# Substitutions in a minibinder against a stress-response A/B barrel protein

The target is a stress-response A/B barrel domain-containing protein from Micrococcales; the sequence may cover just one domain.

Target: MIAHVAVFTFGPEMTEERTEALAVELRAMALRIPSIKRYTAGPNLRMRPGGADFGVVAVLEDQAGIDAYLDSPDHVDLVTTSIAPFLVQRQAVQVELPDDWAPLWEG

Starting binder, 80 residues: RTMAEIIRGLSPEQRERALRLANARLDEEARRPGGSPRRAERRKLILARLMRNIPPSEDAGREDPEEAARELARFLDLIA

This is the structural model for those sequences.
């Protein structure tokens, strides 16, 4: 499995209201895309200073799953309306998730 | 600065040129190792929609269409 991780920095027109709406819309979108195994999105919690404004973590099976997610009309629409106009910077990475990925501490 | 700020700075005539130049850059990037025609088409769609959705500002004409095309293609590489 693959974890697709993306972080975003926005300009001043990306208000707190717009940021919250984006998180809600992305989570709702993810429920409509069958290739997505797990998904979360939201503003940086600011537990540490610095860093990006917003993050997405998506878990998908493989390259075909990532392509289906990124090419989805719902995803393209959200990028066009709610991300791209306000974007200053983005970084993304795909990392491998092994099938036996489990909590290190079972408490 | 943001993609919206760049697009607002292009007059209608400049937008036509900037769009052509950015699309050419996206196509060239698709031909490089690791490139994707699917990704290029997605990026062109996003850019075309942004150009339609963002009206020019009152000081439109301030941007250089060649530089704007380069920057817009760079932003699209970041988001799609």
């Amino acid at each position: 499995m693959i974890a697709h991780v993306a972080v975003f920095t926005f300009g001043p027109e990306m208000t707190e209201e717009r940021t919250e709406a984006l998180a809600v819309e992305l989570r709702a979108m993810a429920l409509r895309i069958p290739s997505i195994k797990r998904y979360t999105a939201g503003p940086n919690l600011r537990m540490r200073p610095g860093g990006a404004d917003f993050g997405v973590v998506a878990v998908l099976e493989d390259q075909a799953g990532i392509d289906a997610y990124l090419d989805s009309p719902d995803h393209v629409d959200l990028v066009t309306t709610s991300i791209a106009p306000f974007l200053v910077q983005r970084q993304a990475v795909q990392v491998e998730l092994p099938d036996d990925w489990a909590p290190l501490w079972e408490g | 600065r943001t993609m919206a700020e760049i697009i607002r700075g292009l007059s209608p005539e400049q937008r036509e040129r900037a769009l052509r130049l950015a699309n050419a850059r996206l196509d060239e990037e698709a031909r490089r190792p690791g490139g994707s025609p699917r990704r290029a088409e997605r990026r062109k769609l996003i850019l075309a929609r942004l150009m339609r959705n963002i009206p020019p500002s009152e000081d439109a004409g301030r941007e250089d269409p060649e530089e704007a095309a380069r920057e817009l293609a760079r932003f699209l590489d970041l988001i799609a």

The target's site spans a helical surface from L70 to F86, the adjoining L87, the strand V88 to R90, and the loop G11 to E13.

All structures and outcomes here are model predictions, untested by experiment. Each step alters the binder and is compared with the working design, the best so far.

## Step 1: M3F

Problem: How does M3F affect recognition of the target?

Solution: Predicted recognition suffers. In binder helix 1, M3 only grazes target A84, P85 and L87. Phenylalanine settles against A84, but binder I79 loses its contact there, so the ring may merely trade one contact for another. The starting design stays.

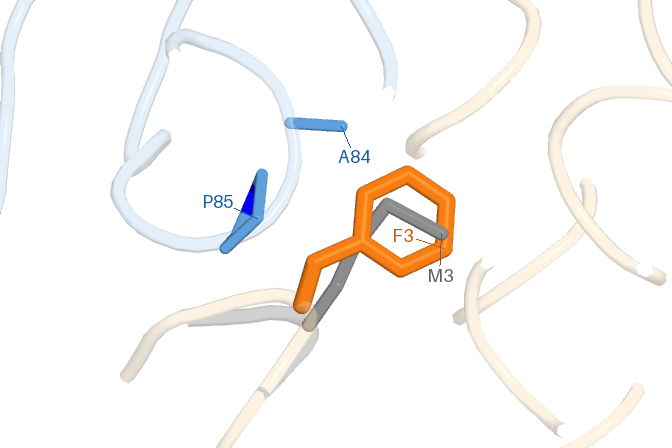
M3F beside target A84 and P85, with the old side chain gray, the new one orange and target residues blue. Here and below, any dashes link polar atoms that lie close in one sampled model; the description keeps to bonds found in a majority of the models.

## Step 2: F75R

Problem: Does the F75R variant outperform the working design?

Solution: No, it is predicted to underperform. F75, in binder helix 4, lies against target L87 and V88, which arginine hardly reaches. A charged group probably suits this nonpolar patch poorly. F75 stays.

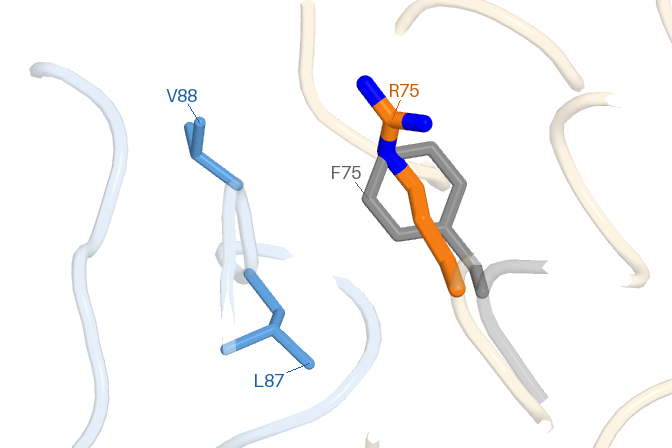
F75R with target L87 and V88.

## Step 3: I46A+L78D

Problem: Say we introduce I46A+L78D. Gain, loss or no real change in binding?

Solution: A large predicted loss. In helix 3, I46 skims target V76, V79 and T80, while alanine rests on T80. D78 keeps the backbone hydrogen bond to target R90. Binder R39 replaces R38 in pairing with target D71, and binder R42 leaves target L70. Shrinking one nonpolar side chain and charging another may both cost something, but their effects cannot be separated. Neither is kept.

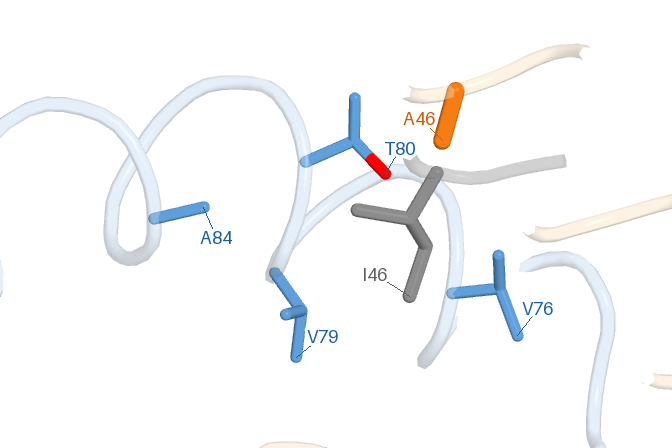
I46A with target V76, V79, T80 and A84.

## Step 4: A80P

Problem: Does A80P reduce the binder's hold on the target?

Solution: No, the modelled hold becomes firmer. The binder's terminal alanine has no lasting contact, whereas proline nestles against target L70 and R90. Binder L78 also gains target L87 and Q89, although binder T2, R38 and R42 give up some packing. The rigid ring may help seat the tail. A80P joins the working design.

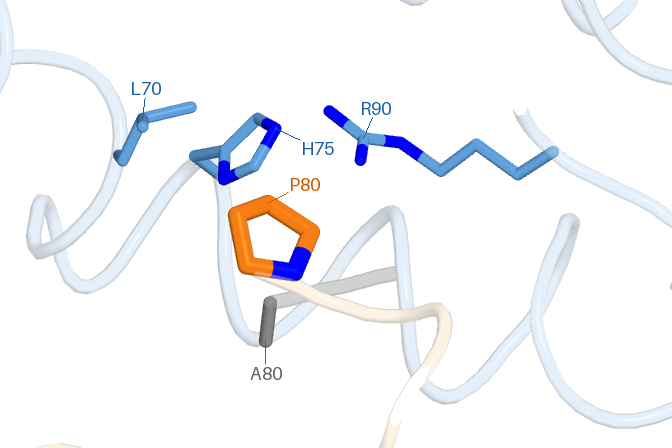
A80P with target L70, H75 and R90.

## Step 5: M3K+R49H

Problem: If M3K+R49H is made, does binding suffer?

Solution: Yes, predicted binding suffers greatly. Binder M3 brushes target A84 and P85, while R49, in helix 3, forms a salt bridge with target D77 and leans on T80. Histidine is shorter and mostly neutral, so that bridge is a plausible casualty. However, the variant cannot be placed reliably, and either substitution could be responsible. Both are dropped.

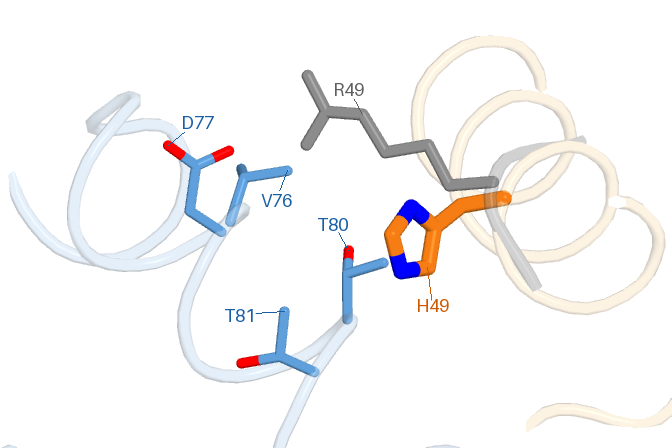
R49H with target V76, D77, T80 and T81.

## Step 6: R42H

Problem: What does R42H do to affinity?

Solution: It lowers predicted affinity. R42, in binder helix 3, makes a salt bridge with target D71 and lies along V76. Histidine only brushes D71, apparently lacking the necessary reach and charge. R42 stays.

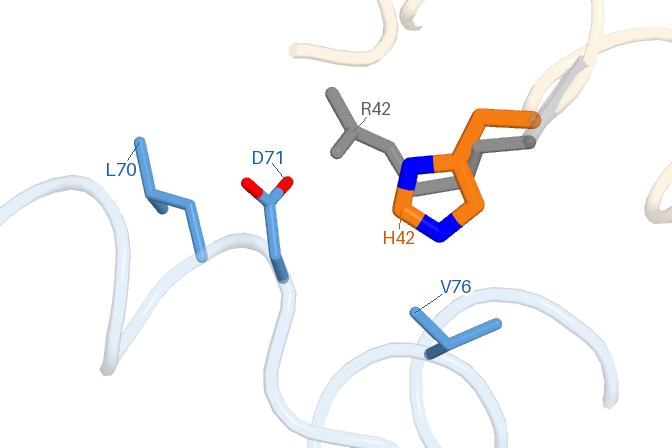
R42H with target L70, D71 and V76.

## Step 7: M3L+R49N

Problem: How does M3L+R49N affect recognition?

Solution: Predicted recognition suffers badly. Leucine packs against target A84, which methionine only grazes, but the short, neutral N49 loses arginine's hold on target D77 and T80. Binder L78 also leaves target Q89. The missing salt bridge is a likely cause, though it is not isolated. Neither substitution is kept.

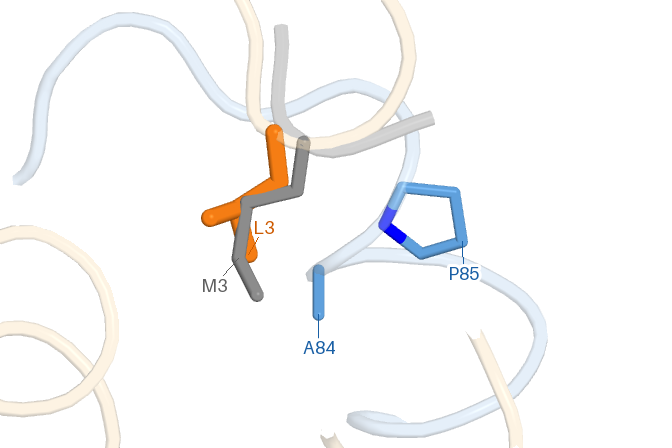
M3L with target A84 and P85.

## Step 8: R42S

Problem: Does the R42S variant outperform the working design?

Solution: No, it falls short in the prediction. Serine makes no persistent contact, giving up the bridge to target D71 and the packing against V76. As with histidine, this suggests a need for a long, positive side chain. R42 stays.

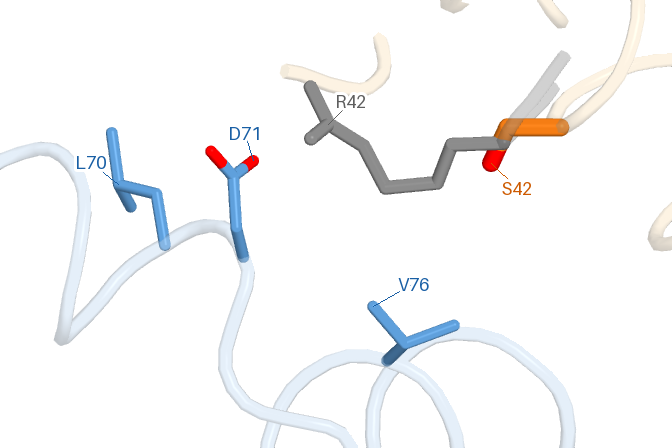
R42S with target L70, D71 and V76.

## Step 9: M3E+R42L

Problem: With M3E+R42L, is there a gain, a loss or no real change?

Solution: A large loss in predicted binding. Glutamate adds charge where methionine skims nonpolar target A84 and P85, and leucine cannot form a salt bridge with target D71. No dependable binding arrangement emerges, so the new contacts and each substitution's share remain unknown. Both are discarded.

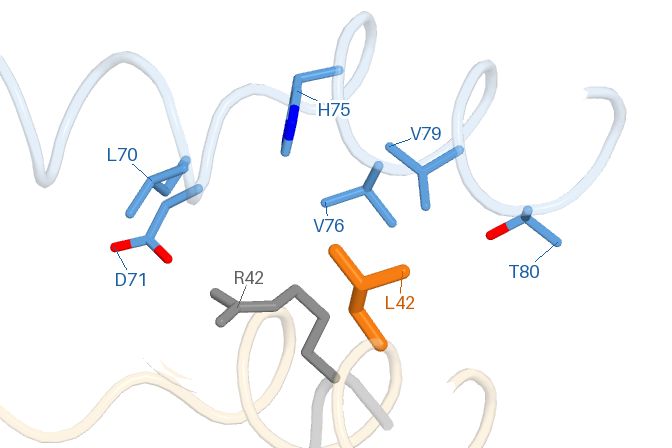
R42L with target L70, D71, H75, V76, V79 and T80.

## Step 10: L78F

Problem: Does L78F loosen the binder's hold?

Solution: Yes, the computed hold is reduced. L78, in binder helix 4, rests on target L87 and Q89, with a backbone hydrogen bond to R90. Phenylalanine preserves these and adds packing against R90, but binder I79 loses target A84. The larger ring may unsettle its neighbour. L78 stays.

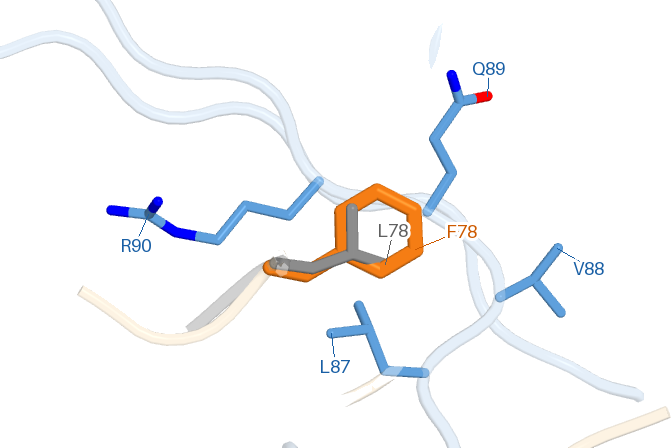
L78F with target L87, V88, Q89 and R90.

## Step 11: R42F+R49Q

Problem: If R42F+R49Q is made, does binding suffer?

Solution: Yes, modelled binding suffers severely. F42 merely skims target V76, while Q49 still lies against target T80. The salt bridges to target D71 and D77 disappear, suggesting that packing alone cannot replace charge pairing here. The arginines stay.

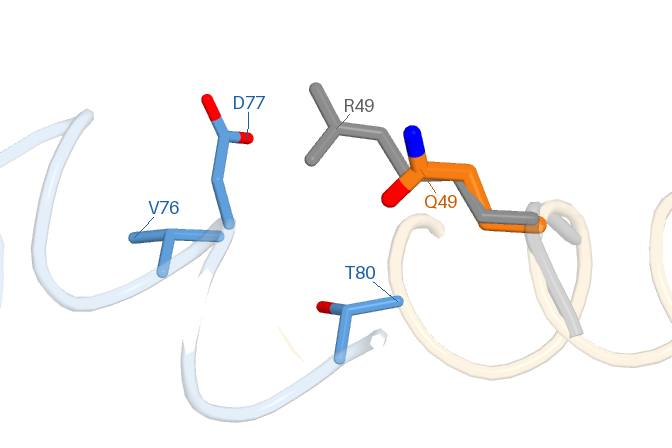
R49Q with target V76, D77 and T80.

## Step 12: I79L

Problem: What does I79L do to affinity?

Solution: It raises predicted affinity. In the binder's tail, isoleucine and leucine both contact target V79 and A84, but with leucine, binder P80 also reaches target H75. Branching farther from the backbone may let the tail fit this nonpolar surface better. I79L is carried forward.

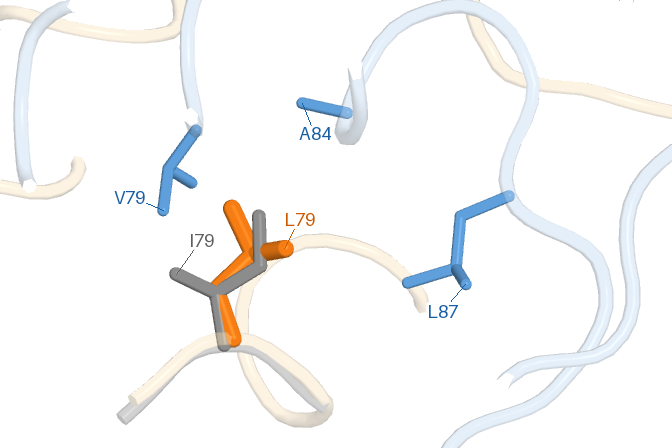
I79L with target V79, A84 and L87.

## Step 13: F75L+D77R

Problem: How does F75L+D77R affect recognition?

Solution: Predicted recognition improves. Leucine keeps phenylalanine's packing against target V88, and binder position 77, in helix 4, has no steady contact before or after. Binder P80 loses target H75. These contacts do not explain the gain, and neither substitution can be credited alone. Both enter the working design.

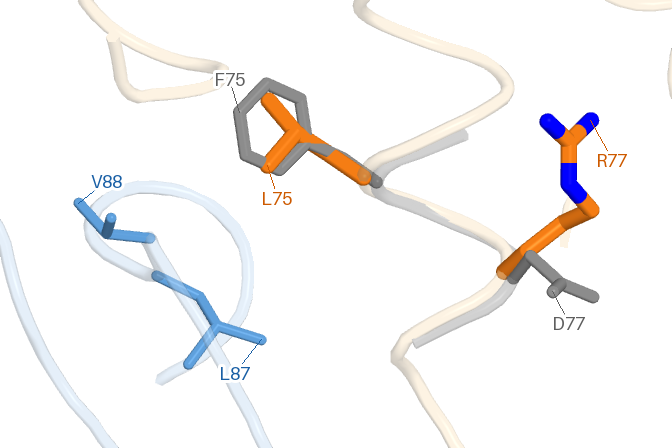
F75L+D77R, with target L87 and V88 drawn.

## Step 14: P80A

Problem: Does the P80A variant outperform the working design?

Solution: No, predicted performance is on par. Alanine keeps target L70 but loses R90, and binder L50 loses target T80. Proline's earlier advantage may depend on its surroundings, which have since changed. P80 stays.

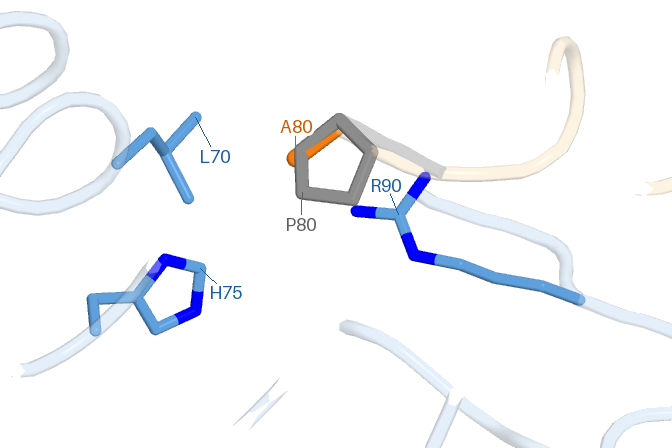
P80A with target L70, H75 and R90.

## Step 15: L79K

Problem: Say we introduce L79K. Gain, loss or no real change?

Solution: A large loss in computed binding. Lysine abandons target V79 and A84 and hydrogen-bonds to Q94 instead, while binder L78 trades packing on target L87 for R90. The nonpolar patch probably disfavors a charge, and the new bond does not compensate. L79 stays.

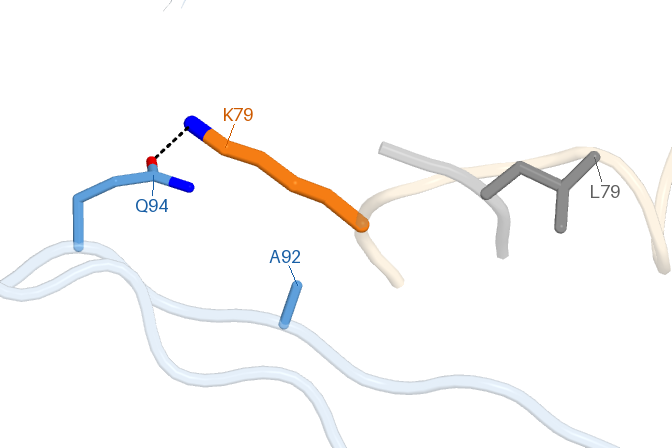
L79K with target A92 and Q94, the old binder laid onto the new pose.

## Step 16: R49L+L75K

Problem: Does R49L+L75K reduce the binder's hold?

Solution: Yes, the predicted hold is greatly reduced. L49 retains target T80 but cannot pair with target D77. K75 only grazes target L87 and V88, where leucine packed against V88. Binder L50 and L78 lose target T80 and Q89, respectively. Removing a paired charge and adding one beside nonpolar residues may both contribute. Neither substitution is kept.

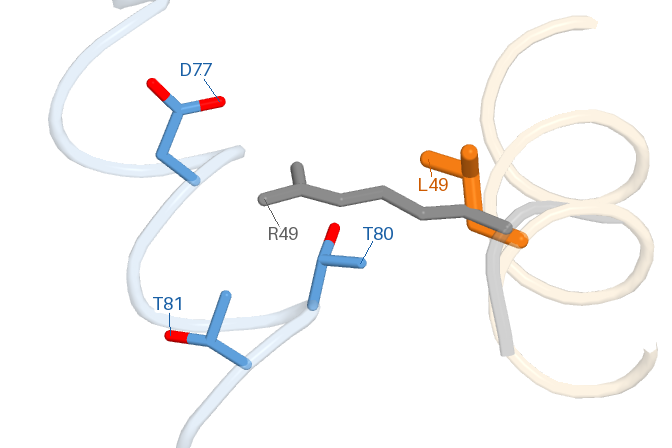
R49L with target D77, T80 and T81.

## Step 17: T2S+E5K

Problem: If T2S+E5K is made, does binding suffer?

Solution: Yes, predicted binding suffers. Near the binder's N-terminus, T2 hydrogen-bonds to the backbone of target P85 and rests on F86. Serine keeps F86 but bonds to target E13, while binder M3 gains a backbone bond to P85. Position 5, in helix 1, shifts from brushing target P12 to brushing E13, without forming a salt bridge. The contacts give no clear cause, and both substitutions are dropped.

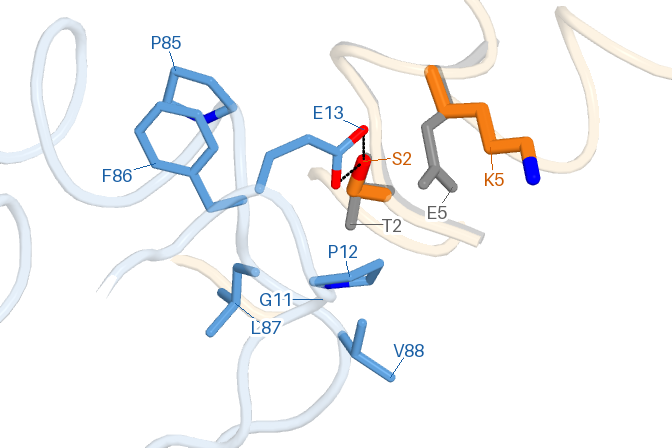
T2S+E5K with target G11, P12, E13, P85, F86, L87 and V88.

## What this target wants from a binder

The best design comes from step 13 and carries F75L+D77R+I79L+A80P. It is predicted to bind far better than the start, with a confidently modelled interface.

Final binder: RTMAEIIRGLSPEQRERALRLANARLDEEARRPGGSPRRAERRKLILARLMRNIPPSEDAGREDPEEAARELARLLRLLP

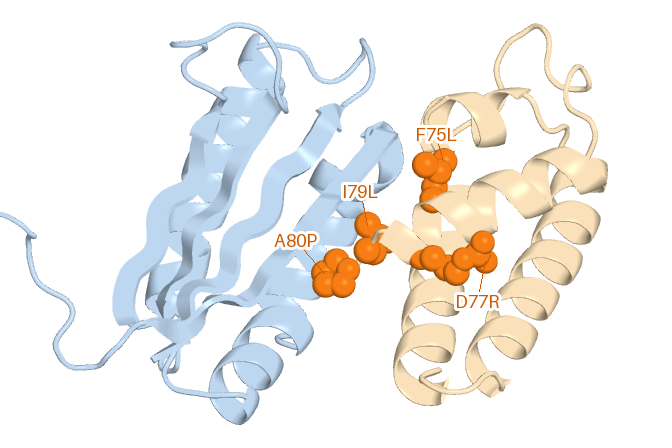
The final complex, with the target pale blue, the binder pale orange and side chains that differ from the start as orange spheres.

The predictions favor long, positive side chains on binder helix 3: R42 for target D71 and R49 for target D77. The evidence is more direct for R42, since R49 never changes alone. Nearby, binder L50 supplies nonpolar packing against target T80 and P85.

At the binder's C-terminal end, they favor leucines: L75 against target V88, L78 against L87 and Q89, and L79 against V79 and A84. Binder L78 also makes a backbone hydrogen bond to target R90. Binder P80 meets target L70 and R90, although alanine does about as well in the final setting. Binder R77 comes paired with L75, so its own value is unknown.

At the other end, binder T2 and A4 hydrogen-bond to the backbone of target P85, M3 rests on target A84, and R8 pairs with target E13. A4 and R8 are never varied.

The predictions argue against removing the arginines at binder positions 42 and 49, putting positive charge at 75 or 79, and placing phenylalanine at 3 or 78.